# A nanobody against a small CPxCG-related zinc finger protein

Our target is a small CPxCG-related zinc finger protein from Halobacteriales.

Target sequence: MDCATCGGDTLLVSAPDLGAYLPGEPETVSVCRSCLSVAPAETEPTDDRTAVAALSTGLPDDPDTALALALFVTLCESLALYRSEIEVLVERIERAGVDPLSALDYLQEDPALDLALDVERRRHQLVQLLD

Starting nanobody, numbered sequentially along the chain: QVQLVESGGGSVQAGGSLRLSCAASGVTLSNYITGWFRQAPGKQREFVAAIGRSLGRTYYADSVKGRFTITRDNAKNTMYLQMDSLKPEDTAVYYCNAKSGYFKGEGENYWGQGTQVTVSS

A model of the two together, with the target as the first chain:
């Protein structure tokens, strides 16, 4: 399954806990191996959730937190539209021990990834939005 | 090397207040996501409160929301938990915690030794 954002290869993983943040409340999501874009998928999962954590050394080993970060990166492309979802994800990520702004910086610098997100601009907007 | 030291625990009547302190050495607390957890006898350790790192947002368990306030004094490298309107169910050992979860494995995850809080009815 090809990423709708960048055309890269995707992982298909079970993520029923992320359904509230996505259209259709999906139980399976795709995660792009290149840009980390998360999207609903209607097919059965073909990949273990630990494969998401393995996409970058900038992602924690915990698959739930790695998925939450990938979705956070995705929703940050439309901060105003997803403010309340982003606030819930930020709390979830921070309570797992991860600083979301530091995570964006590390992911931006990982040569294995090619994020669509303009991290420098969105970092500033996130500070203002969530302050 | 790294040391988190809790203080301020003790016994208090229901409705009373206590202020817990966590003094840190060997790390700068503002570089970590920091918080408080508690463990009552026979129960699992549970989340109480946390402060995020870069965004500085505070988070609370539903059971303490409105009664407890977490703060961090960066100049003293010390974190606090103000506990008001204490109830007997708040009786527990309270632990301070500092985490940085960006490393593979567990990341950095430091715990204090704990301080006892006892609330009598």
């Amino acid at each position: 399954m090809d990423c709708a954002t960048c055309g890269g290869d995707t992982l298909l993983v079970s993520a029923p806990d992320l359904g509230a943040y996505l259209p259709g409340e999906p139980e399976t999501v795709s995660v792009c191996r290149s840009c980390l874009s998360v999207a609903p998928a209607e097919t059965e999962p073909t990949d273990d959730r630990t494969a998401v954590a393995a996409l970058s050394t900038g992602l924690p080993d915990d698959p739930d937190t790695a998925l939450a970060l990938a979705l956070f990166v995705t929703l940050c492309e439309s901060l105003a539209l997803y403010r309340s979802e982003i606030e819930v994800l930020v709390e979830r990520i921070e309570r797992a021990g991860v600083d979301p702004l530091s995570a964006l910086d590390y992911l931006q610098e990982d040569p294995a990834l090619d994020l669509a997100l303009d991290v420098e601009r969105r970092r500033h907007q996130l500070v203002q939005l969530l302050d | 090397q790294v040391q988190l030291v809790e203080s301020g625990g003790g016994s208090v009547q229901a409705g009373g207040s206590l202020r817990l302190s966590c003094a840190a050495s060997g790390v700068t607390l503002s570089n970590y996501i920091t918080g408080w957890f508690r463990q009552a006898p026979g129960k699992q350790r549970e989340f109480v409160a946390a402060i995020g790192r870069s965004l500085g947002r505070t988070y609370y368990a539903d059971s303490v929301k409105g009664r407890f306030t977490i703060t961090r004094d960066n100049a003293k490298n010390t974190m606090y938990l103000q506990m008001d309107s204490l109830k007997p169910e708040d009786t527990a050992v309270y632990y301070c915690n500092a985490k940085s979860g960006y490393f593979k494995g567990e990341g950095e995850n430091y715990w204090g030794q704990g301080t006892q809080v006892t609330v009598s009815s």

All the structures and binding effects here are computed rather than measured, and they may be mistaken.

## CDR3 and CDR2 against the target

In round 1, we change the binder's G to R at position 101, in CDR3, and this is predicted to weaken binding sharply. In the parent, meaning our best design so far, this glycine makes a backbone-to-backbone hydrogen bond with target G97. With arginine, no reliable complex emerges. Main chains must come close to bond this way, so a long, charged side chain may get in the way.

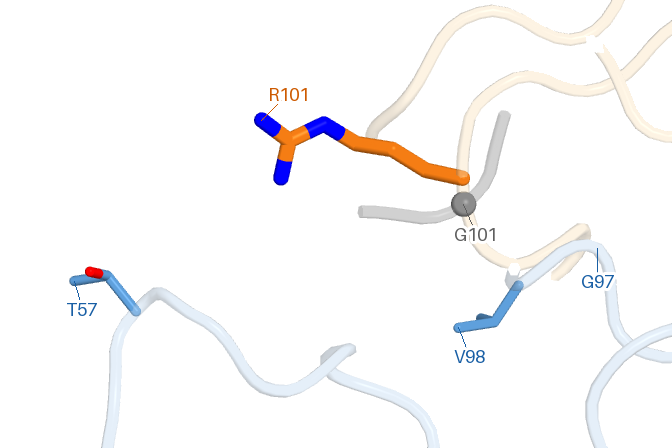
G to R at binder position 101, overlaid on the parent's pose near target T57, G97 and V98, with the old side chain gray, the new one orange and target residues blue. The close-ups each come from a single predicted structure, whose polar contacts are dashed; a bond that most other predictions lack is treated as absent in the text.

Round 2 combines L to W at position 55, G to M at 101 and Y to D at 102, and is expected to reduce affinity. In CDR2, the leucine touches target L101 and V127. Tryptophan spreads over V90, P100, L101, L126 and L130 and hydrogen-bonds to the L126 backbone. Methionine keeps the bond to target G97, while aspartate gives up the tyrosine's faint contact with V98. Further along CDR3, binder K104 leaves target T57, and binder G105 loses its bond to target D61. Those losses may outweigh the gains, but we cannot single out a mutation.

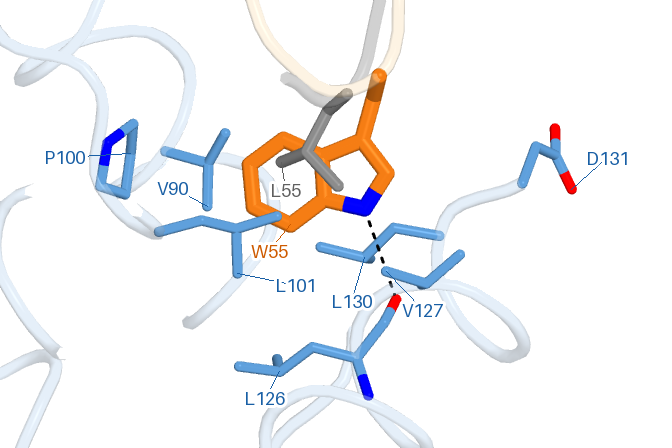
L to W at binder position 55, among target V90, P100, L101, L126, V127 and L130.

## Binder position 59 and the helix at target E94

Round 3 takes Y to Q at position 59, in CDR2, and is predicted to weaken binding greatly. The tyrosine lies against target E91 and E94 and hydrogen-bonds to E94. Glutamine can form hydrogen bonds too, yet the variant finds no dependable placement. Perhaps the polar group needs a rigid, flat ring to hold it against this helix.

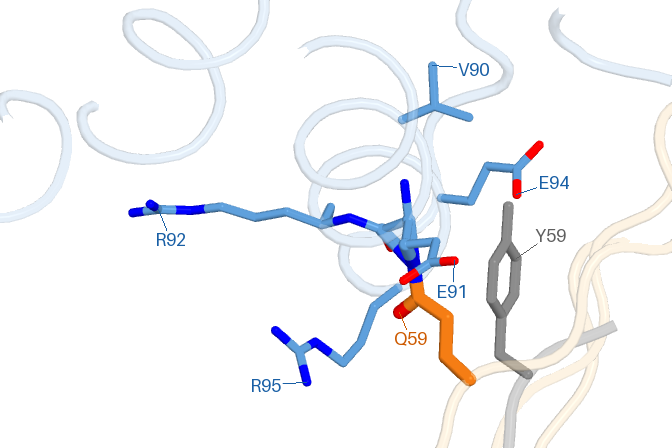
Y to Q at binder position 59, beside target E91, E94 and R95.

For round 4, we have I to Y at position 33, Y to F at 59 and Y to L at 102. Together they are expected to reduce affinity severely. The parent's I33, in CDR1, nestles against target E94, G97 and V98, where tyrosine may be too large. Phenylalanine removes the hydroxyl available to bond with target E94, and leucine replaces a residue that only grazes V98. With no trustworthy model of the complex, we cannot divide up the blame.

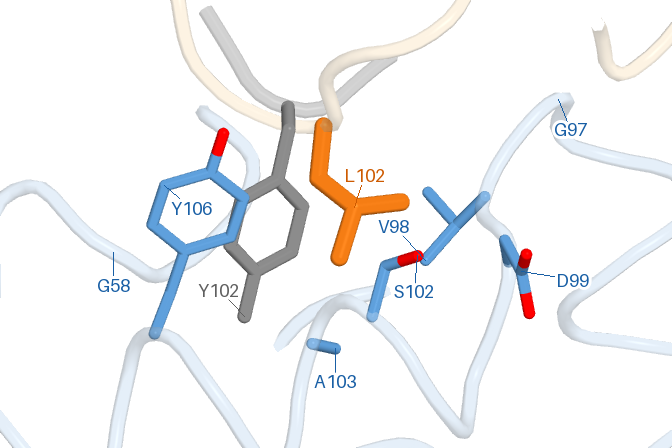
Y to L at binder position 102, near target V98, D99, S102 and Y106.

Round 5 brings R to H at position 53, Y to W at 59 and K to E at 104, and binding is predicted to weaken dramatically. The parent's R53 rests on target D99 and bonds through its backbone to E94. Its K104 forms a salt bridge with target D61 and hydrogen-bonds to the backbones of A53 and L59. The variant has no convincing binding mode. Reversing a charge beside an aspartate is a plausible cause, though any of the three could contribute.

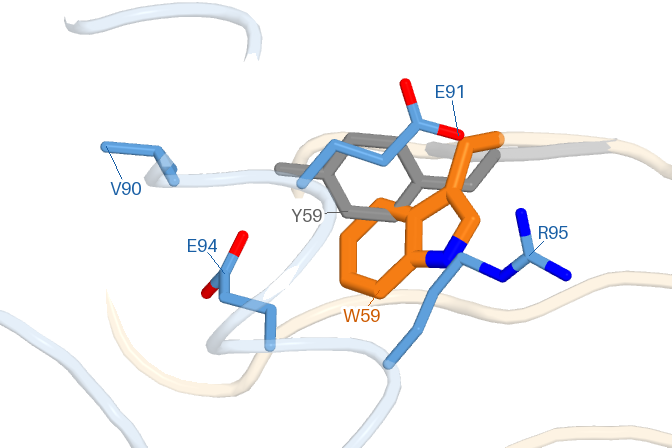
Y to W at binder position 59, overlaid on the parent's pose near target V90, E91, E94 and R95.

Round 6 isolates Y to W at position 59, which alone is expected to reduce affinity steeply. Again we have no reliable complex. Tryptophan offers both a ring and a hydrogen-bond donor, but it is wider than tyrosine and its donor points elsewhere. It probably cannot take over the contacts with target E91 and E94.

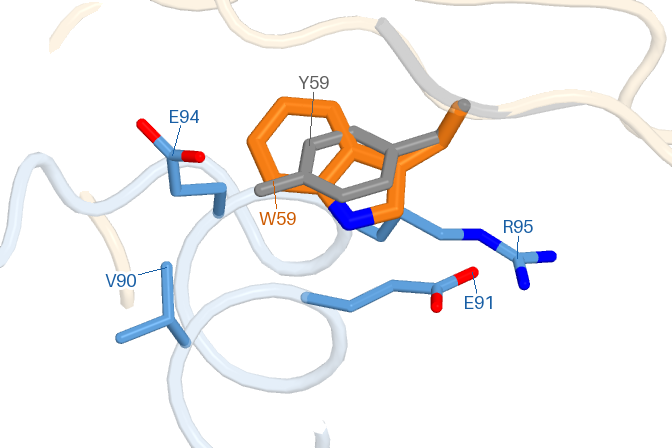
The single mutation Y to W at binder position 59, placed on the parent's pose beside target E91, E94 and R95.

In round 7, we make L to F at position 55, Y to H at 59 and Y to T at 102. The combination is predicted to strengthen binding and becomes the parent. Phenylalanine keeps the leucine's partners, target L101 and V127, and extends to V90, L126 and L130, a good chemical match for a nonpolar patch. Histidine preserves the hydrogen bond to target E94 while touching E91 and R95, so a compact polar ring seems acceptable there. Threonine settles against target Y106.

The surroundings shift as well. Binder G101 moves its backbone bond from target G97 to D99, binder I33 leaves target E94, and binder K99 leaves target G97. The credit belongs to the three mutations as a group.

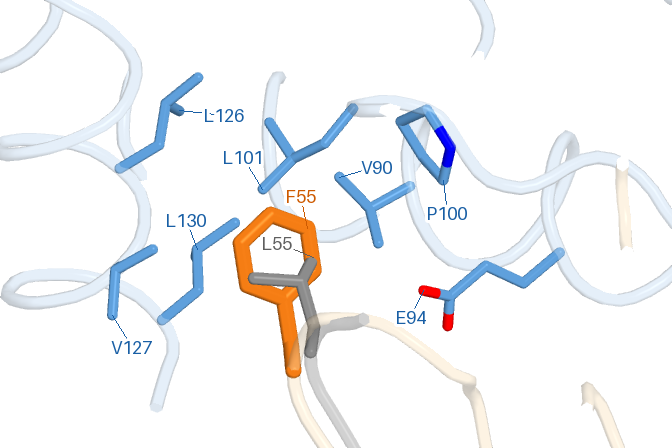
L to F at binder position 55, surrounded by target V90, L101, L126, V127 and L130.

## Around target D99 and P60

Round 8 changes R to S at position 53, in CDR2, and is expected to reduce affinity heavily. Arginine lies against target D99, whereas the serine variant cannot be placed with any certainty. Serine gives up both length and positive charge, and this round alone cannot tell us which matters.

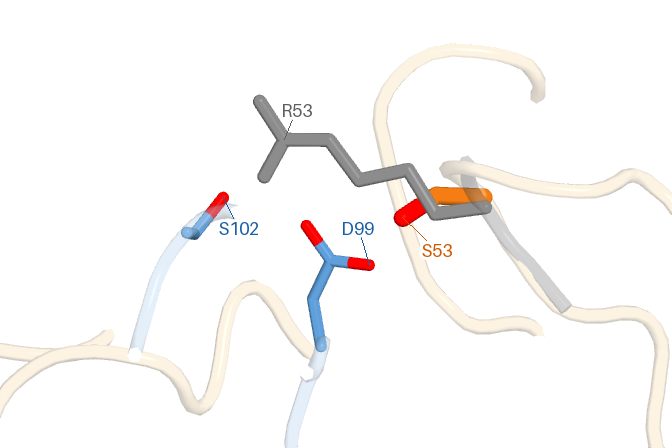
R to S at binder position 53, near target D99 and S102.

With I to K at position 33, round 9 is predicted to weaken binding drastically. The isoleucine now fits against target G97, V98 and D99. You might imagine lysine pairing with that aspartate, but no credible complex appears. The likely difficulty is putting a charge into a snug spot that suits a nonpolar side chain.

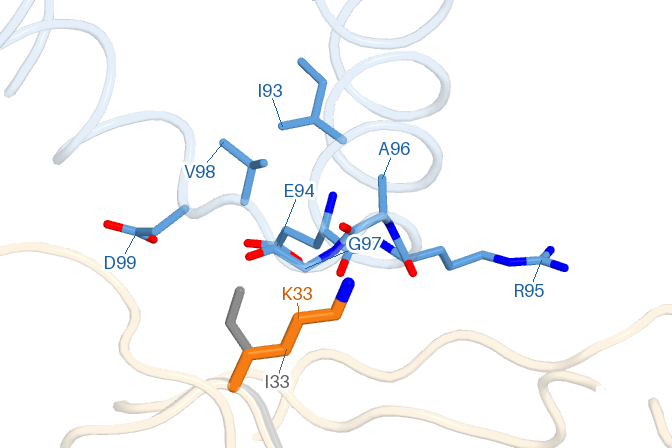
I to K at binder position 33, overlaid on the parent's pose by target E94, G97, V98 and D99.

Round 10 swaps F to T at position 103, in CDR3. This is expected to enhance affinity, and we carry it forward. Phenylalanine touches target G58, L59, P60, V98 and A103. Threonine loses A103, keeps the rest and adds a hydrogen bond to the G58 backbone. A loop presents exposed main-chain groups as well as nonpolar surface, and a small side chain with both a hydroxyl and a methyl plausibly serves the two.

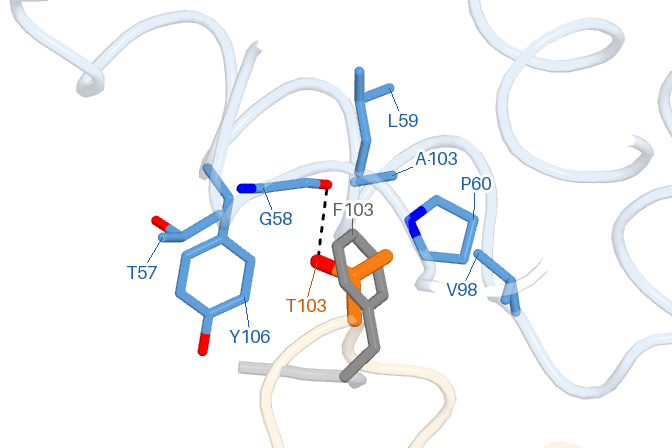
F to T at binder position 103, beside target G58, L59, P60, V98 and A103.

In round 11, R to F at position 53 is predicted to leave binding about the same, so the parent keeps its arginine. Phenylalanine also rests on target D99, although neighbouring binder S54 loses its backbone bond to that residue. Set this beside the serine result, and a side chain large enough to cover the spot appears to matter more than its charge.

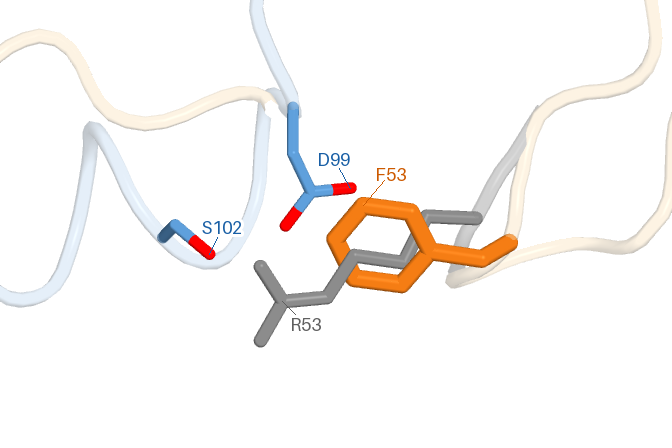
R to F at binder position 53, next to target D99 and S102.

Round 12 tries T to E at position 103, which is expected to reduce affinity. Glutamate still touches target L59 and P60, but loses V98 and G58, including the hydrogen bond. Its carboxylate cannot donate a bond to a backbone carbonyl, and its charge probably sits poorly among these nonpolar neighbours.

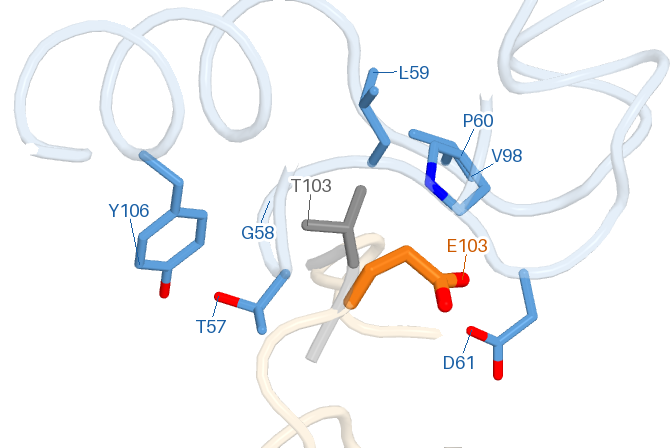
T to E at binder position 103, near target G58, L59, P60, D61 and V98.

## CDR3 and its neighbours in CDR2

Round 13 introduces G to Y at position 107, in CDR3. It is predicted to strengthen binding and gives us a new parent. The glycine has no lasting contact with the target, while tyrosine reaches the backbone of target G97 and hydrogen-bonds to it. Binder K104 also gains a backbone bond to target Y106. The extra reach may explain the benefit, and replacing a flexible glycine could steady the loop too.

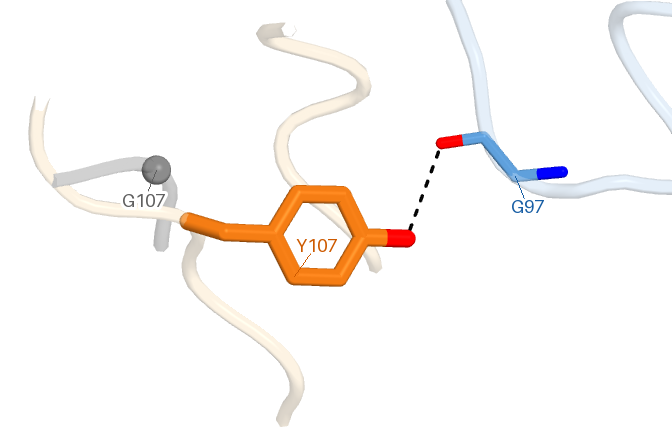
G to Y at binder position 107, with target G97.

In round 14, N to D at position 109 is expected to leave affinity essentially unchanged, and we do not keep it. Neither side chain makes steady contact with the target, which fits the indifference to charge. Binder K99 regains its contact with target G97, with no evident benefit.

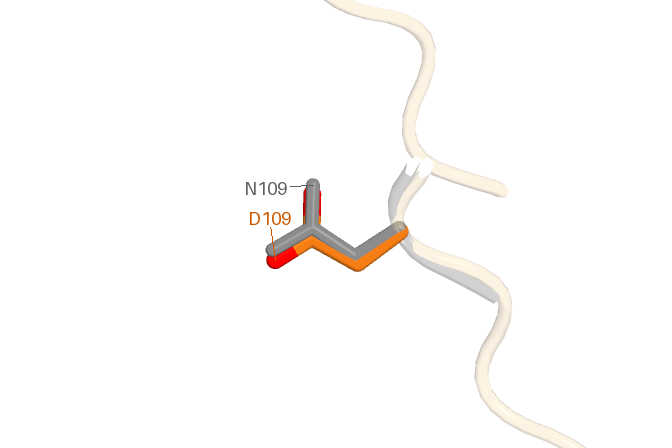
N to D at binder position 109, with no target residue close enough to be drawn.

Round 15 joins G to N at position 52 with T to I at both 102 and 103, and is predicted to weaken binding markedly. The glycine, in CDR2, just brushes target E94, so asparagine may crowd it. The threonine at 102 touches target Y106, and the one at 103 bonds to the G58 backbone. Isoleucine keeps their branched shape but lacks the hydroxyl. No reliable complex results, and these possible causes stay entangled.

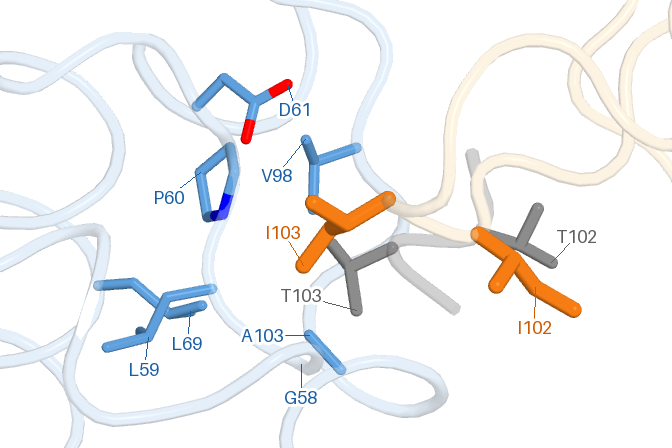
T to I at binder positions 102 and 103, near target G58, L59, P60 and V98.

Round 16 makes F to P at position 55, T to F at 103 and K to E at 104. Affinity is expected to fall a long way, and the binding mode becomes uncertain. Proline removes the ring covering the patch around target L126 and constrains the CDR2 backbone. Phenylalanine at 103 undoes the gain predicted in round 10. Glutamate replaces a lysine that now leans on target Y106 and bonds to it through the backbone. Each is a plausible liability, but their shares are unknown.

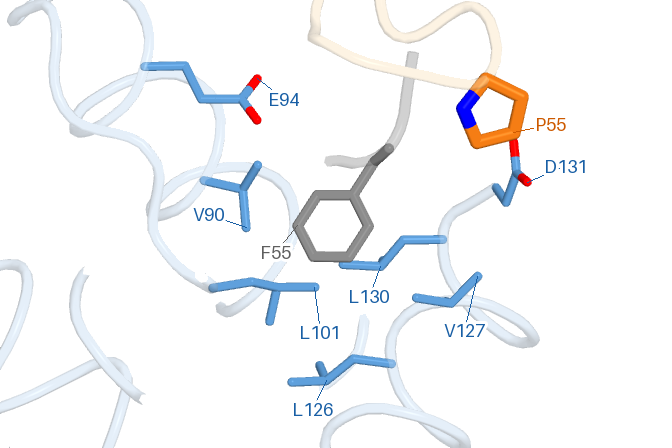
F to P at binder position 55, overlaid on the parent's pose among target V90, L101, L126, V127 and L130.

In round 17, G to V at position 101 is predicted to weaken binding substantially. Glycine's backbone bond with target D99 disappears, and valine only skims V98, S102 and Y106. Binder T102 loses target Y106, while binder T103 loses target L59 and its bond to G58. New contacts, from binder I33, R53 and K99 to target E94, S102 and G97 respectively, apparently fail to compensate. Together with the arginine and methionine variants, this suggests the loop sits best with no side chain here.

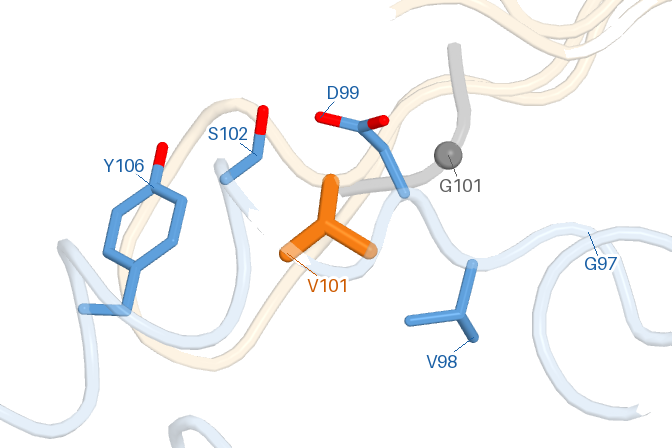
G to V at binder position 101, near target G97, V98, D99, S102 and Y106.

## The whole interface

The best design is the one from round 13. It carries L to F at position 55, Y to H at 59, Y to T at 102, F to T at 103 and G to Y at 107. It is predicted to bind far more strongly than the starting nanobody, and its interface is modelled with confidence.

Final sequence: QVQLVESGGGSVQAGGSLRLSCAASGVTLSNYITGWFRQAPGKQREFVAAIGRSFGRTHYADSVKGRFTITRDNAKNTMYLQMDSLKPEDTAVYYCNAKSGTTKGEYENYWGQGTQVTVSS

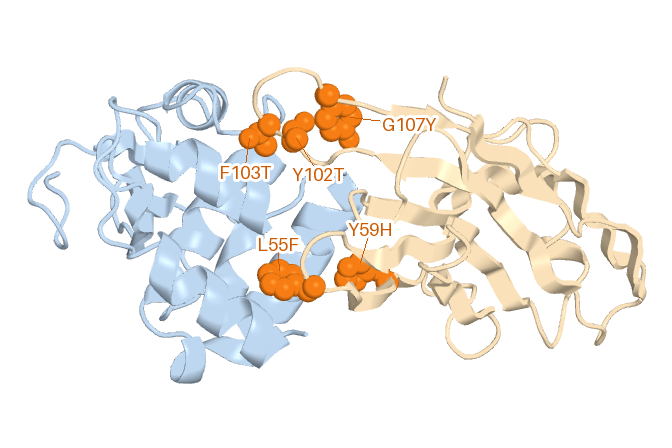
The final complex, with the target pale blue, the binder pale orange and side chains that differ from the start as orange spheres.

So what does this target want? On its helices, the predictions favor a broad nonpolar side chain at binder position 55, where phenylalanine covers target V90, L101, L126, V127 and L130. At binder position 59, they favor a modest ring that can hydrogen-bond to target E94, such as histidine or tyrosine. Binder F47 on target R95 and binder R57, salt-bridged to target E87, complete this side, though neither is varied here.

Along the target loop from G97 to D99, the predictions favor a nonpolar isoleucine at binder position 33, a large side chain at 53 and glycine at 101. Binder S54 hydrogen-bonds to target D99, and tyrosine at binder position 107 reaches the G97 backbone. Threonine at binder position 103 suits target G58 to P60, while binder T102 and K104 rest on target Y106.

The predictions argue against lysine at binder position 33, serine at 53, glutamine or tryptophan at 59, arginine or valine at 101, and glutamate at 103. Above all, they favor side chains that add contact while letting the binder stay close to the target's loop backbones.